The binder covers a mixed patch on the 27 kD subunit of NADH:ubiquinone oxidoreductase from Anaerolineaceae: a stretch of strand, the helix and loops beside it, and a loop near the end of the chain. This surface offers charged side chains, exposed hydrophobic ones and backbone available for hydrogen bonds.

The target, possibly one domain of the subunit: MVNDYKTLIESLPGATSLAQRRDGWWMTAPDLDVLEMARKMKEWKARFSTMTGAMISENETAVIYHFCLDCQAYNLKVYTKGNSLPSISNILPAADWIEREIQDLYRVQFKDHPHPERLIRSLQTEPGLFREPGGAAGKSRR

The starting design, an 81-residue minibinder: QEHLYIEIRGYILTLMDYPDEDKDEPFREFRSAASGLPEKYRDELMKLFKKLVDSGDYSPEAIRKFLRKLRKIFERYLEEQ

In silico complex, binder last:
């Protein structure tokens, strides 16, 4: 397949249009099928850069998946439903560690996470290292 | 820089997702990004990286151990800035 990843990502179940910003492509897709998204990212051999969280309310957290494909950043924002999201770690093992961090910092449970142990306790001394977005991600930090 | 930390971390995370893929490009990118550190921290990071590569173990547990040590290197570097 020809690698028009903007079109391919916009064709994912529950996707919306990607908007170009200075730090890459951005999508806000409350109903994005994150498991199918992860399967396609793996199929395309996307580089998983990181995930970020932002508390919206007591019962809703925004989670942003940051991927790199063909040297372009794709930043996909979703929202928890019932304070949860499906874990993508069974598809992309790189997400394992970061999902645990988000779970400890925000009101988010990642369903079916392969390693539910307390990862964040060993990382609680990393306060400044996760405040800035990745090199391609813009940001909402304080 | 936290941007450099996130970039370098990303090259290691890709080893978890694609352990059977050719590693020449992510290894080259890791070395290039690490070259932006002062010699002391670059040398520590490269020793850590060599141990990971020589082991060939890219399990989540092995990567977690690497990431903890990577973070400690960057914490010291950032504190000295």

At the start, the binder's first helix and the loop after it run across the target's K45 to T50 and L92 to A94. Its fourth helix reaches the target's D96, W97, E126 and L129. All structures here are computed, and the effect of each change is inferred from those models, not measured. Every variant is built on, and compared with, the current lead: the best design so far.

## Variant 1: positions 5 and 64

Is predicted binding preserved, improved or reduced following Y5->H and R64->L?

Result: Sharply reduced. In the starting design, Y5 rests on the target's F130, while R64 forms a salt bridge with its D96 and lies against its W97. Histidine offers less hydrophobic surface than tyrosine, and leucine has no charge. The model cannot place this variant reliably, and either change could be responsible.

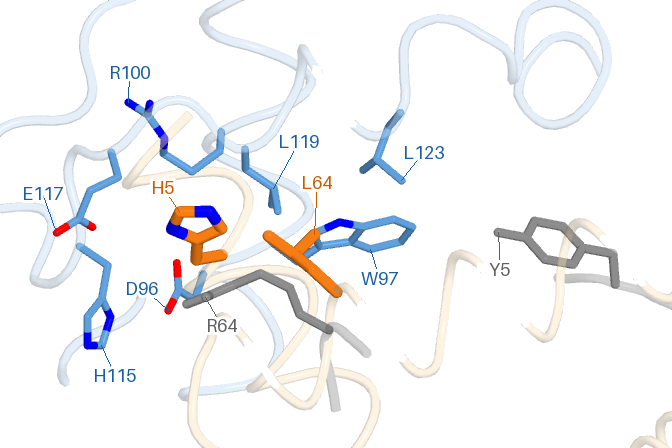
R64->L and Y5->H overlaid on the earlier pose near the target's D96, W97 and R100, with old side chains gray, new ones orange and target residues blue. The close-ups each come from a single predicted structure, whose polar contacts are dashed; only those that persist from model to model count as bonds in the text.

## Variant 2: position 13

Is the L13->N variant predicted to hold onto the target as well as before?

Result: Yes, and even better. Leucine, on the first helix, simply leans on the target's A94. Asparagine keeps that contact and adds hydrogen bonds to the backbone of the target's F48 and S49. A small amide seems well suited to this exposed strand backbone, enough to outweigh losing the salt bridge from the binder's R64 to D96. This becomes the current lead.

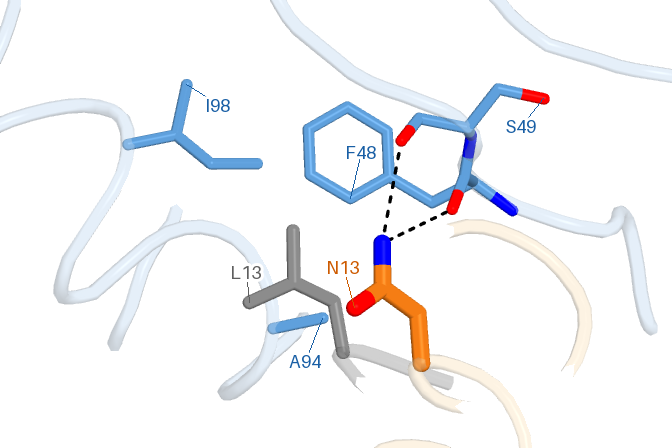
L13->N beside the target's F48, S49 and A94.

## Variant 3: position 18

Any predicted binding penalty from Y18->E?

Result: Yes, a heavy one. Y18, in the loop after the first helix, lies against the target's K42, K45 and A46 and hydrogen bonds to the A46 backbone. Glutamate might look like a good partner for lysines, but no convincing complex emerges. The site probably needs tyrosine's broad ring and hydrogen bond more than a negative charge.

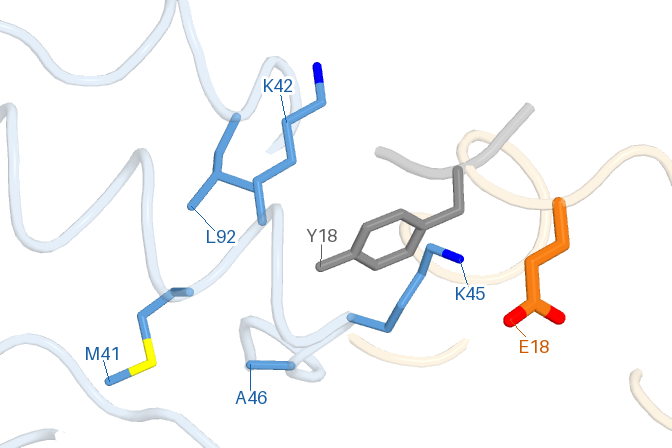
Y18->E overlaid on the earlier pose, with the target's K42, K45 and A46.

## Variant 4: positions 2 and 64

What is the expected binding outcome of E2->W with R64->H?

Result: Probably improved binding. E2, at the start of the first helix, has no lasting contact, whereas tryptophan reaches the target's hydrophobic L129. H64 sits against the target's W97, as arginine did, and the binder's E25 gains a salt bridge to the target's R47. The added hydrophobic contact is a plausible cause, though neither change is tested alone. Both carry forward.

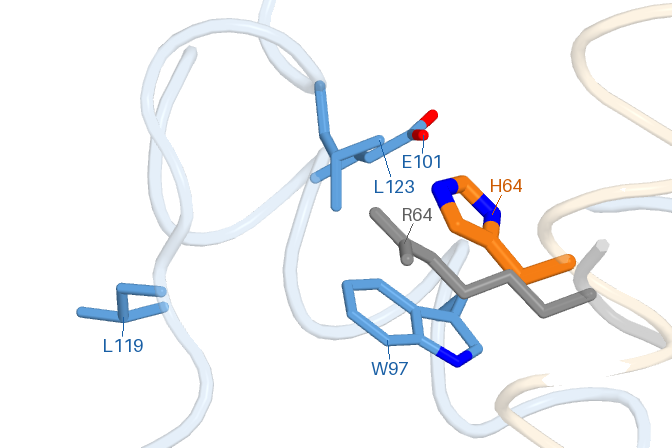
R64->H next to the target's W97 and E101.

## Variant 5: positions 9, 14, 29 and 75

Relative to the current lead, would R9->H, T14->S, E29->A and E75->D be expected to raise or lower binding?

Result: Lower it, most likely. R9 hydrogen bonds to the backbone of the target's S49, which histidine only grazes. S14 keeps little of threonine's contact with the target's R47. A29 and D75 lose faint contacts with the target's R47 and P127, respectively, and the binder settles differently. All four side chains are shorter, so lost reach may be the common problem.

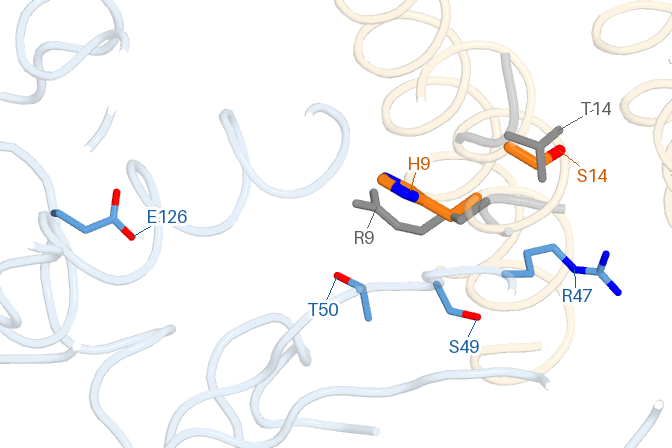
R9->H and T14->S near the target's R47, S49 and T50.

## Variant 6: positions 5, 17, 18 and 61

Evaluate Y5->S, D17->L, Y18->T and E61->W: better predicted binder, worse or equivalent?

Result: Much worse. In the current lead, D17 lies against the target's L92 and A94 and hydrogen bonds to the A94 backbone, which a leucine side chain cannot do. Threonine removes the ring at 18. Y5 has no consistent contact here, and E61 only brushes the target's W97 and R118. That makes 17 and 18 the likelier culprits, but there is no dependable pose to inspect.

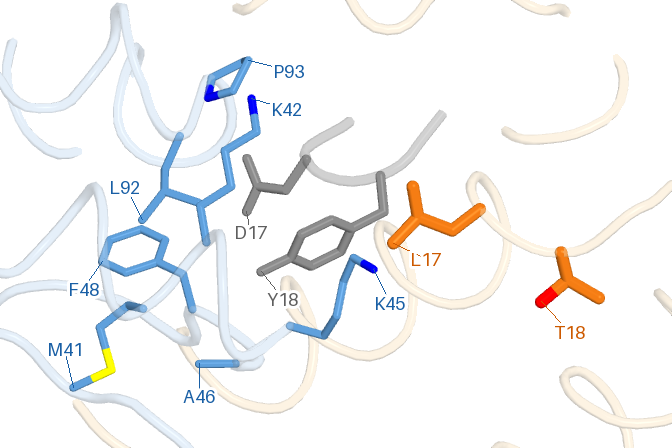
D17->L and Y18->T overlaid on the earlier pose, with the target's K42, K45, A46 and L92.

## Variant 7: positions 5 and 18

Is modelled binding preserved, improved or reduced following Y5->K and Y18->M?

Result: Greatly reduced. Methionine is hydrophobic, but it lacks the flat ring and hydroxyl that Y18 brings to the target's K42, K45 and A46. The model finds no trustworthy placement. Generic hydrophobicity may not suffice here, although the lysine at 5 could also contribute.

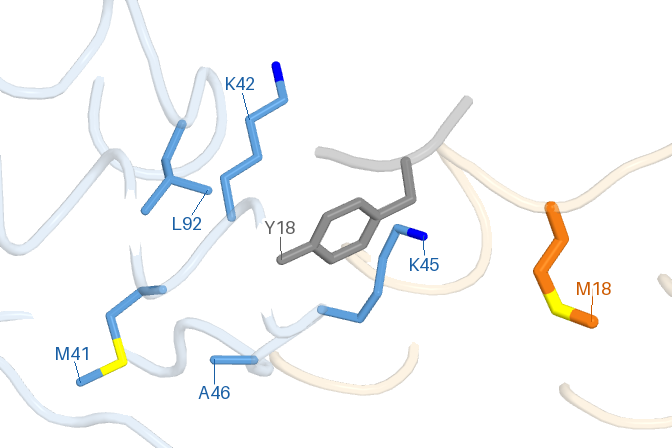
Y18->M overlaid on the earlier pose, among the target's K42, K45 and A46.

## Variant 8: position 17

Does the D17->W variant, as modelled, hold onto the target as well as before?

Result: No, far less well. Aspartate, at the end of the first helix, fits against the target's L92 and A94 and bonds to the A94 backbone. Tryptophan is much bulkier and cannot accept a hydrogen bond as a carboxylate does. The binder's position becomes uncertain, as in the variant containing D17->L, suggesting that this spot favors a small polar group.

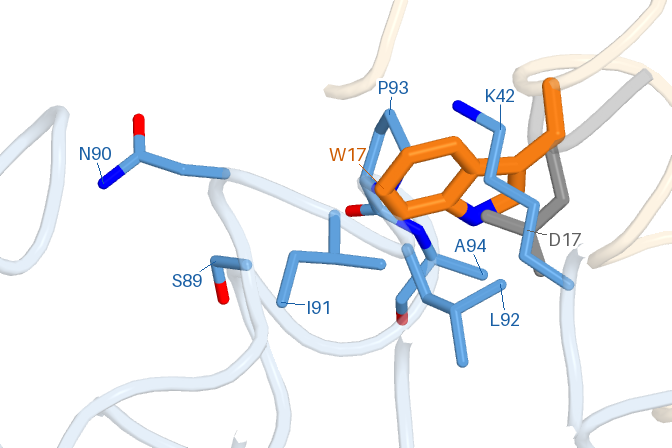
D17->W overlaid on the earlier pose, near the target's L92, P93 and A94.

## Variant 9: position 9

Any computed binding penalty from R9->H alone?

Result: Yes, a large one. Arginine's hydrogen bond to the target's S49 backbone gives way to a glancing contact, and the binder moves. Histidine is probably too short to stand in. The contacts do not explain why this change fares worse alone than it does within variant 5.

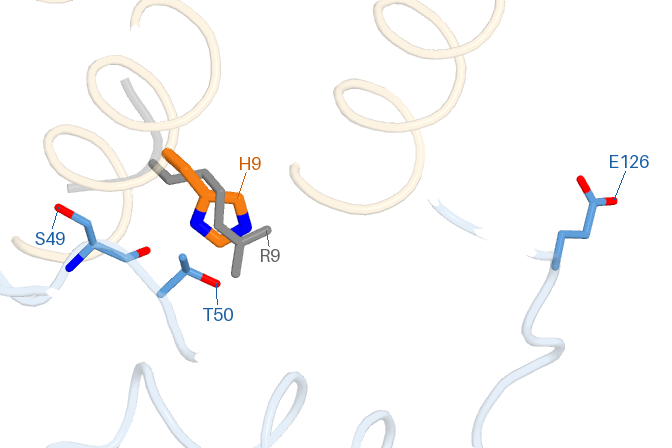
R9->H beside the target's S49 and T50.

## Variant 10: position 75

What is the expected binding outcome of E75->R?

Result: Probably improved binding. On the fourth helix, E75 skims the target's P127, while arginine skims its L129. Such light contacts do not explain the gain. A positive charge may suit a loop carrying the target's E126 and E132, but no new salt bridge appears. R75 joins the current lead.

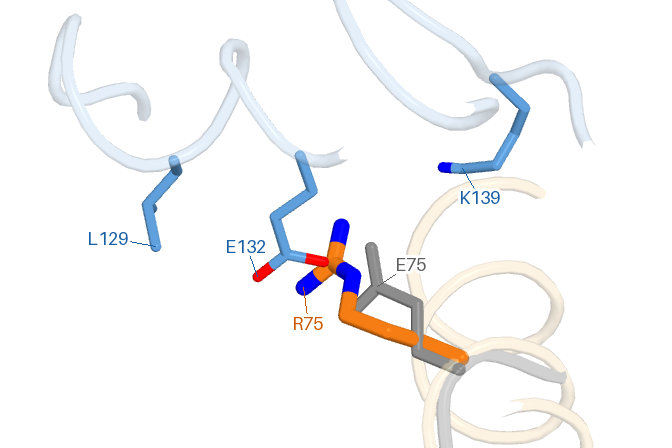
E75->R, with the old binder overlaid on the new pose, near the target's L129 and E132.

## Variant 11: positions 21 and 46

Would E21->I with M46->I be expected to raise or lower binding, relative to the current lead?

Result: Lower it substantially, most likely. The loop residue E21 forms a salt bridge with the target's K45, and isoleucine makes no lasting contact in its place. The binder shifts, and its T14, E25 and E29 all lose hold of the target's R47. Removing an acid from this basic patch is a plausible cause. The binder's position 46, in the third helix, stays off the interface but could affect the fold.

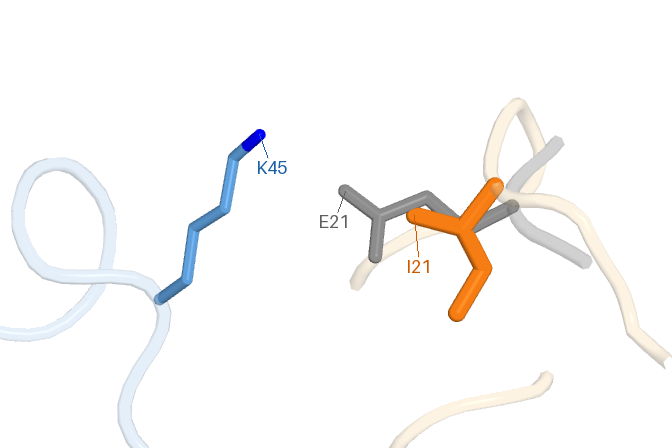
E21->I near the target's K45.

## Variant 12: positions 5 and 18 again

Evaluate Y5->D with Y18->E: better predicted binder, worse or equivalent?

Result: Far worse. Y5 has no regular partner in the current lead, but Y18 lies against the target's K45 and A46 and bonds to the A46 backbone. Again no reliable complex forms. Y18->E alone did this in variant 3, so it may well account for the drop.

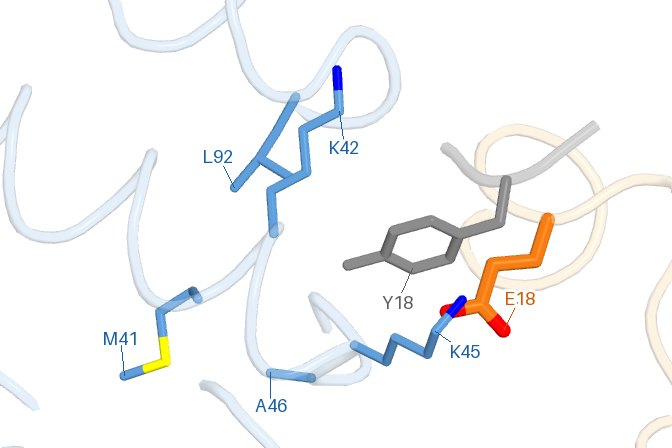
Y18->E with the target's K42, K45 and A46.

## Variant 13: positions 11, 16, 26 and 74

Is predicted binding preserved, improved or reduced following Y11->L, M16->A, P26->L and F74->M?

Result: Improved. The direct effects are modest. L11 keeps only a trace of tyrosine's contact with the target's R47, and A16 meets its A94 as methionine did. Positions 26 and 74, previously out of contact, now brush the target: L26 at R47, and M74 at L129 and F130.

The binder also repositions. Its Q1 and W2 reach the target's F130, and W2 meets E132. Meanwhile, T14 and E25 lose their contacts with the target's R47, and E21 its salt bridge to K45. Better coverage of the hydrophobic loop may outweigh those losses, but no single change can take the credit. All four carry forward.

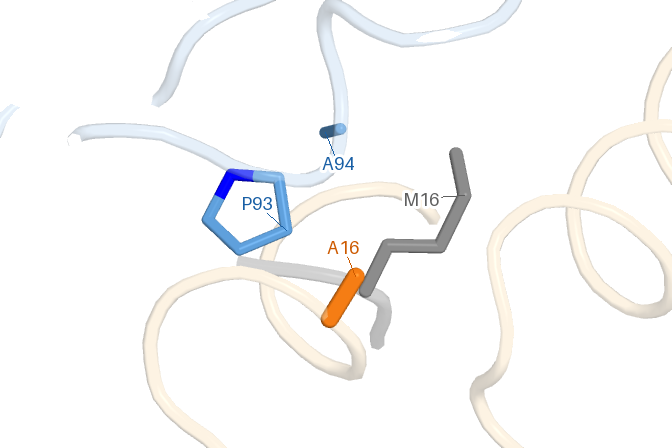
M16->A beside the target's P93 and A94.

## Variant 14: positions 5, 18, 68 and 71

With Y5->R, Y18->K, R68->F and R71->I, is the binder predicted to hold on as well as before?

Result: No, much less well. Y5 now rests on the target's L129 and F130. R71 forms a salt bridge with its E126, bonds to the P127 backbone and lies along L129, and isoleucine could keep only the hydrophobic part of that role. Lysine at 18 would face the target's own lysines, while the binder's R68 has no stable contact to lose. The model gives no credible pose, and several causes are possible.

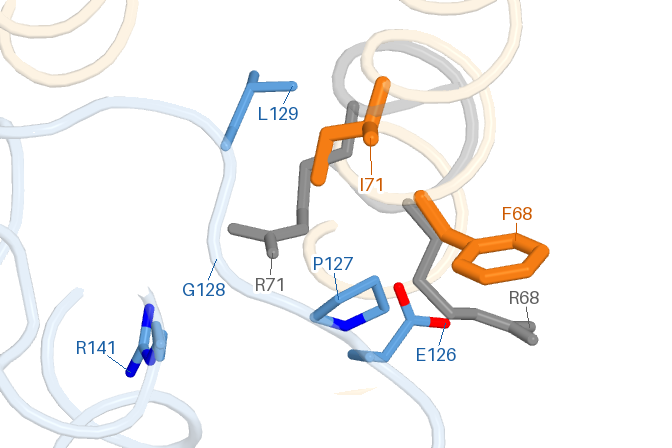
R71->I and R68->F overlaid on the earlier pose, near the target's E126, P127 and L129.

## Variant 15: positions 5, 61, 71 and 78

Any predicted binding penalty from Y5->F, E61->A, R71->N and L78->F?

Result: Yes, a severe one. F5 retains tyrosine's partners, and A61 gives up only a faint touch on the target's R100. N71 hydrogen bonds to the target's E126 but loses the salt bridge and the contacts with P127 and L129. F78 keeps the target's L129 but not F130. The binder's N13 gains contact with F48, while its Q1 loses F130 and its W2 loses E132. A looser grip on the target's E126 to E132 loop probably explains the drop.

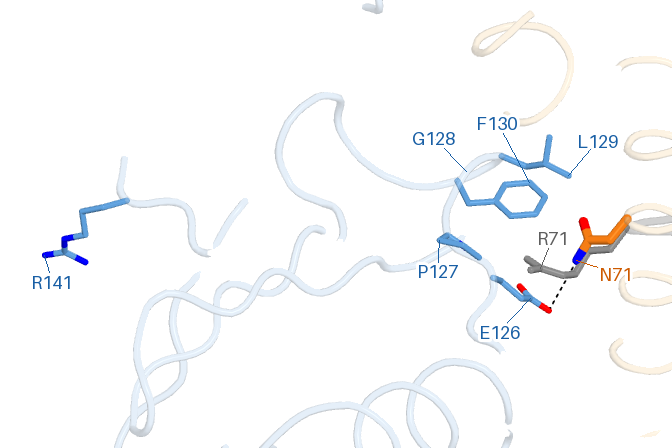
R71->N beside the target's E126, P127 and L129.

## Variant 16: position 6

What is the expected binding outcome of I6->L?

Result: Probably unchanged binding. Both first-helix residues sit against the target's S49 and hydrogen bond to it through their own backbone, which the swap leaves intact. Elsewhere, the binder's Q1 loses F130, W2 loses H66, and R71 loses its salt bridge to E126, at no evident cost. The current lead keeps I6.

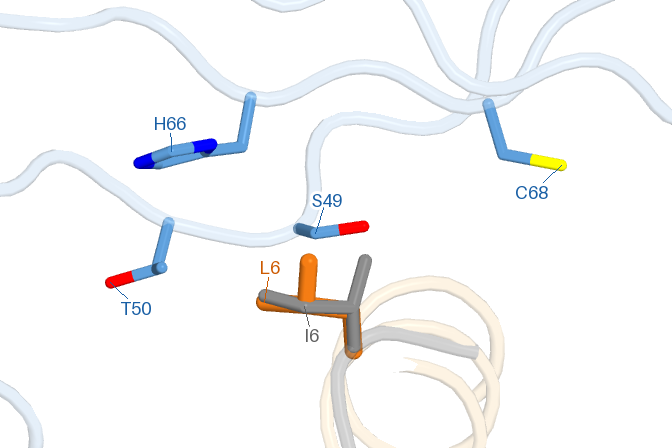
I6->L near the target's S49, T50 and H66.

## Variant 17: positions 7 and 61

Relative to the current lead, would E7->S and E61->K be expected to raise or lower binding?

Result: Lower it considerably, most likely. S7 loses a slight contact with the target's C68. K61 still brushes the target's W97 but no longer its R100, which may repel lysine. The binder's W2 also loses H66, Y5 loses L129, and R71 loses its salt bridge to E126. Variant 16 tolerates similar losses, so the contacts explain this drop only in part.

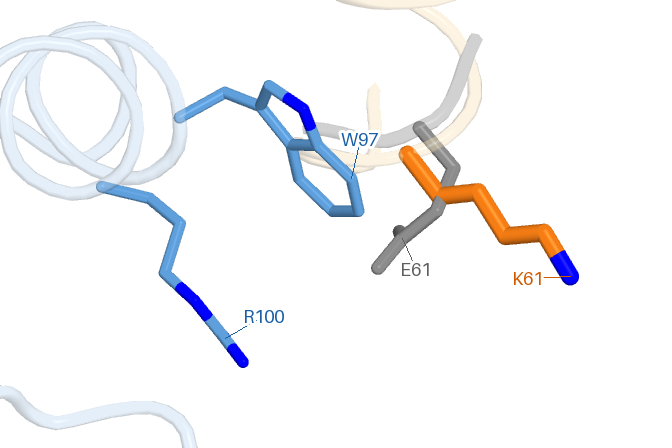
E61->K near the target's W97 and R100.

## Variant 18: positions 6 and 7

Evaluate I6->L with E7->K: better predicted binder, worse or equivalent?

Result: About equivalent. L6 again keeps its contacts with the target's S49, and K7 drops the marginal one with C68. The binder's N13 gains contact with F48, while W2 loses H66 and E132, and R71 loses its bond to the P127 backbone. Glutamate at 7 therefore seems dispensable, which points tentatively to E61->K in variant 17. The current lead stays.

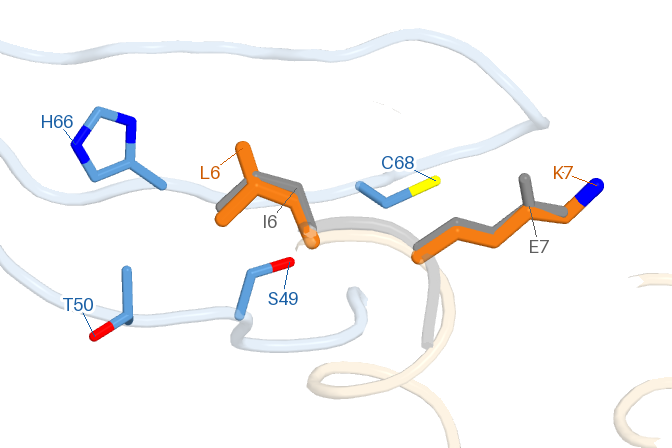
I6->L and E7->K near the target's S49, H66 and C68.

## What this target wants

The best design overall is variant 13, carrying E2->W, Y11->L, L13->N, M16->A, P26->L, R64->H, F74->M and E75->R. Its predicted binding is far better than the starting design's, and its interface is modelled with confidence.

Final sequence: QWHLYIEIRGLINTLADYPDEDKDELFREFRSAASGLPEKYRDELMKLFKKLVDSGDYSPEAIHKFLRKLRKIMRRYLEEQ

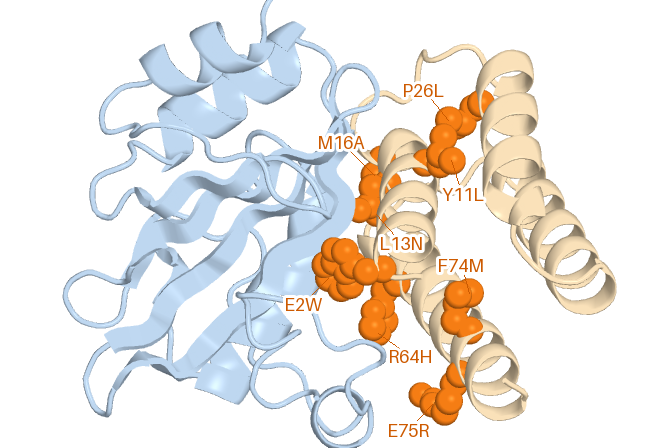
The whole final complex, with the target pale blue, the binder pale orange and side chains that differ from the start as orange spheres.

The predictions favor polar side chains that reach the target's backbone: a long arginine at 9 for S49, asparagine at 13 for F48 and S49, and a compact aspartate at 17 for A94. They also favor tyrosine at 18, against the target's K42, K45 and A46. Each of these is supported by a single-change variant.

Support for the rest comes mostly from combined changes. The models favor covering the target's L129 and F130 with the binder's W2, Y5 and L78, with R71 reaching E126 and P127. Acids at 21 and 29 pair with the target's R47, and H64 rests on its W97. Arginine beats glutamate at 75 for unclear reasons, while 6 accepts leucine and 7 appears tolerant.

The predictions argue against shortening R9, adding bulk at 17 or replacing Y18. Less certainly, they also disfavor removing the charge at 21 or 71 and placing lysine at 61.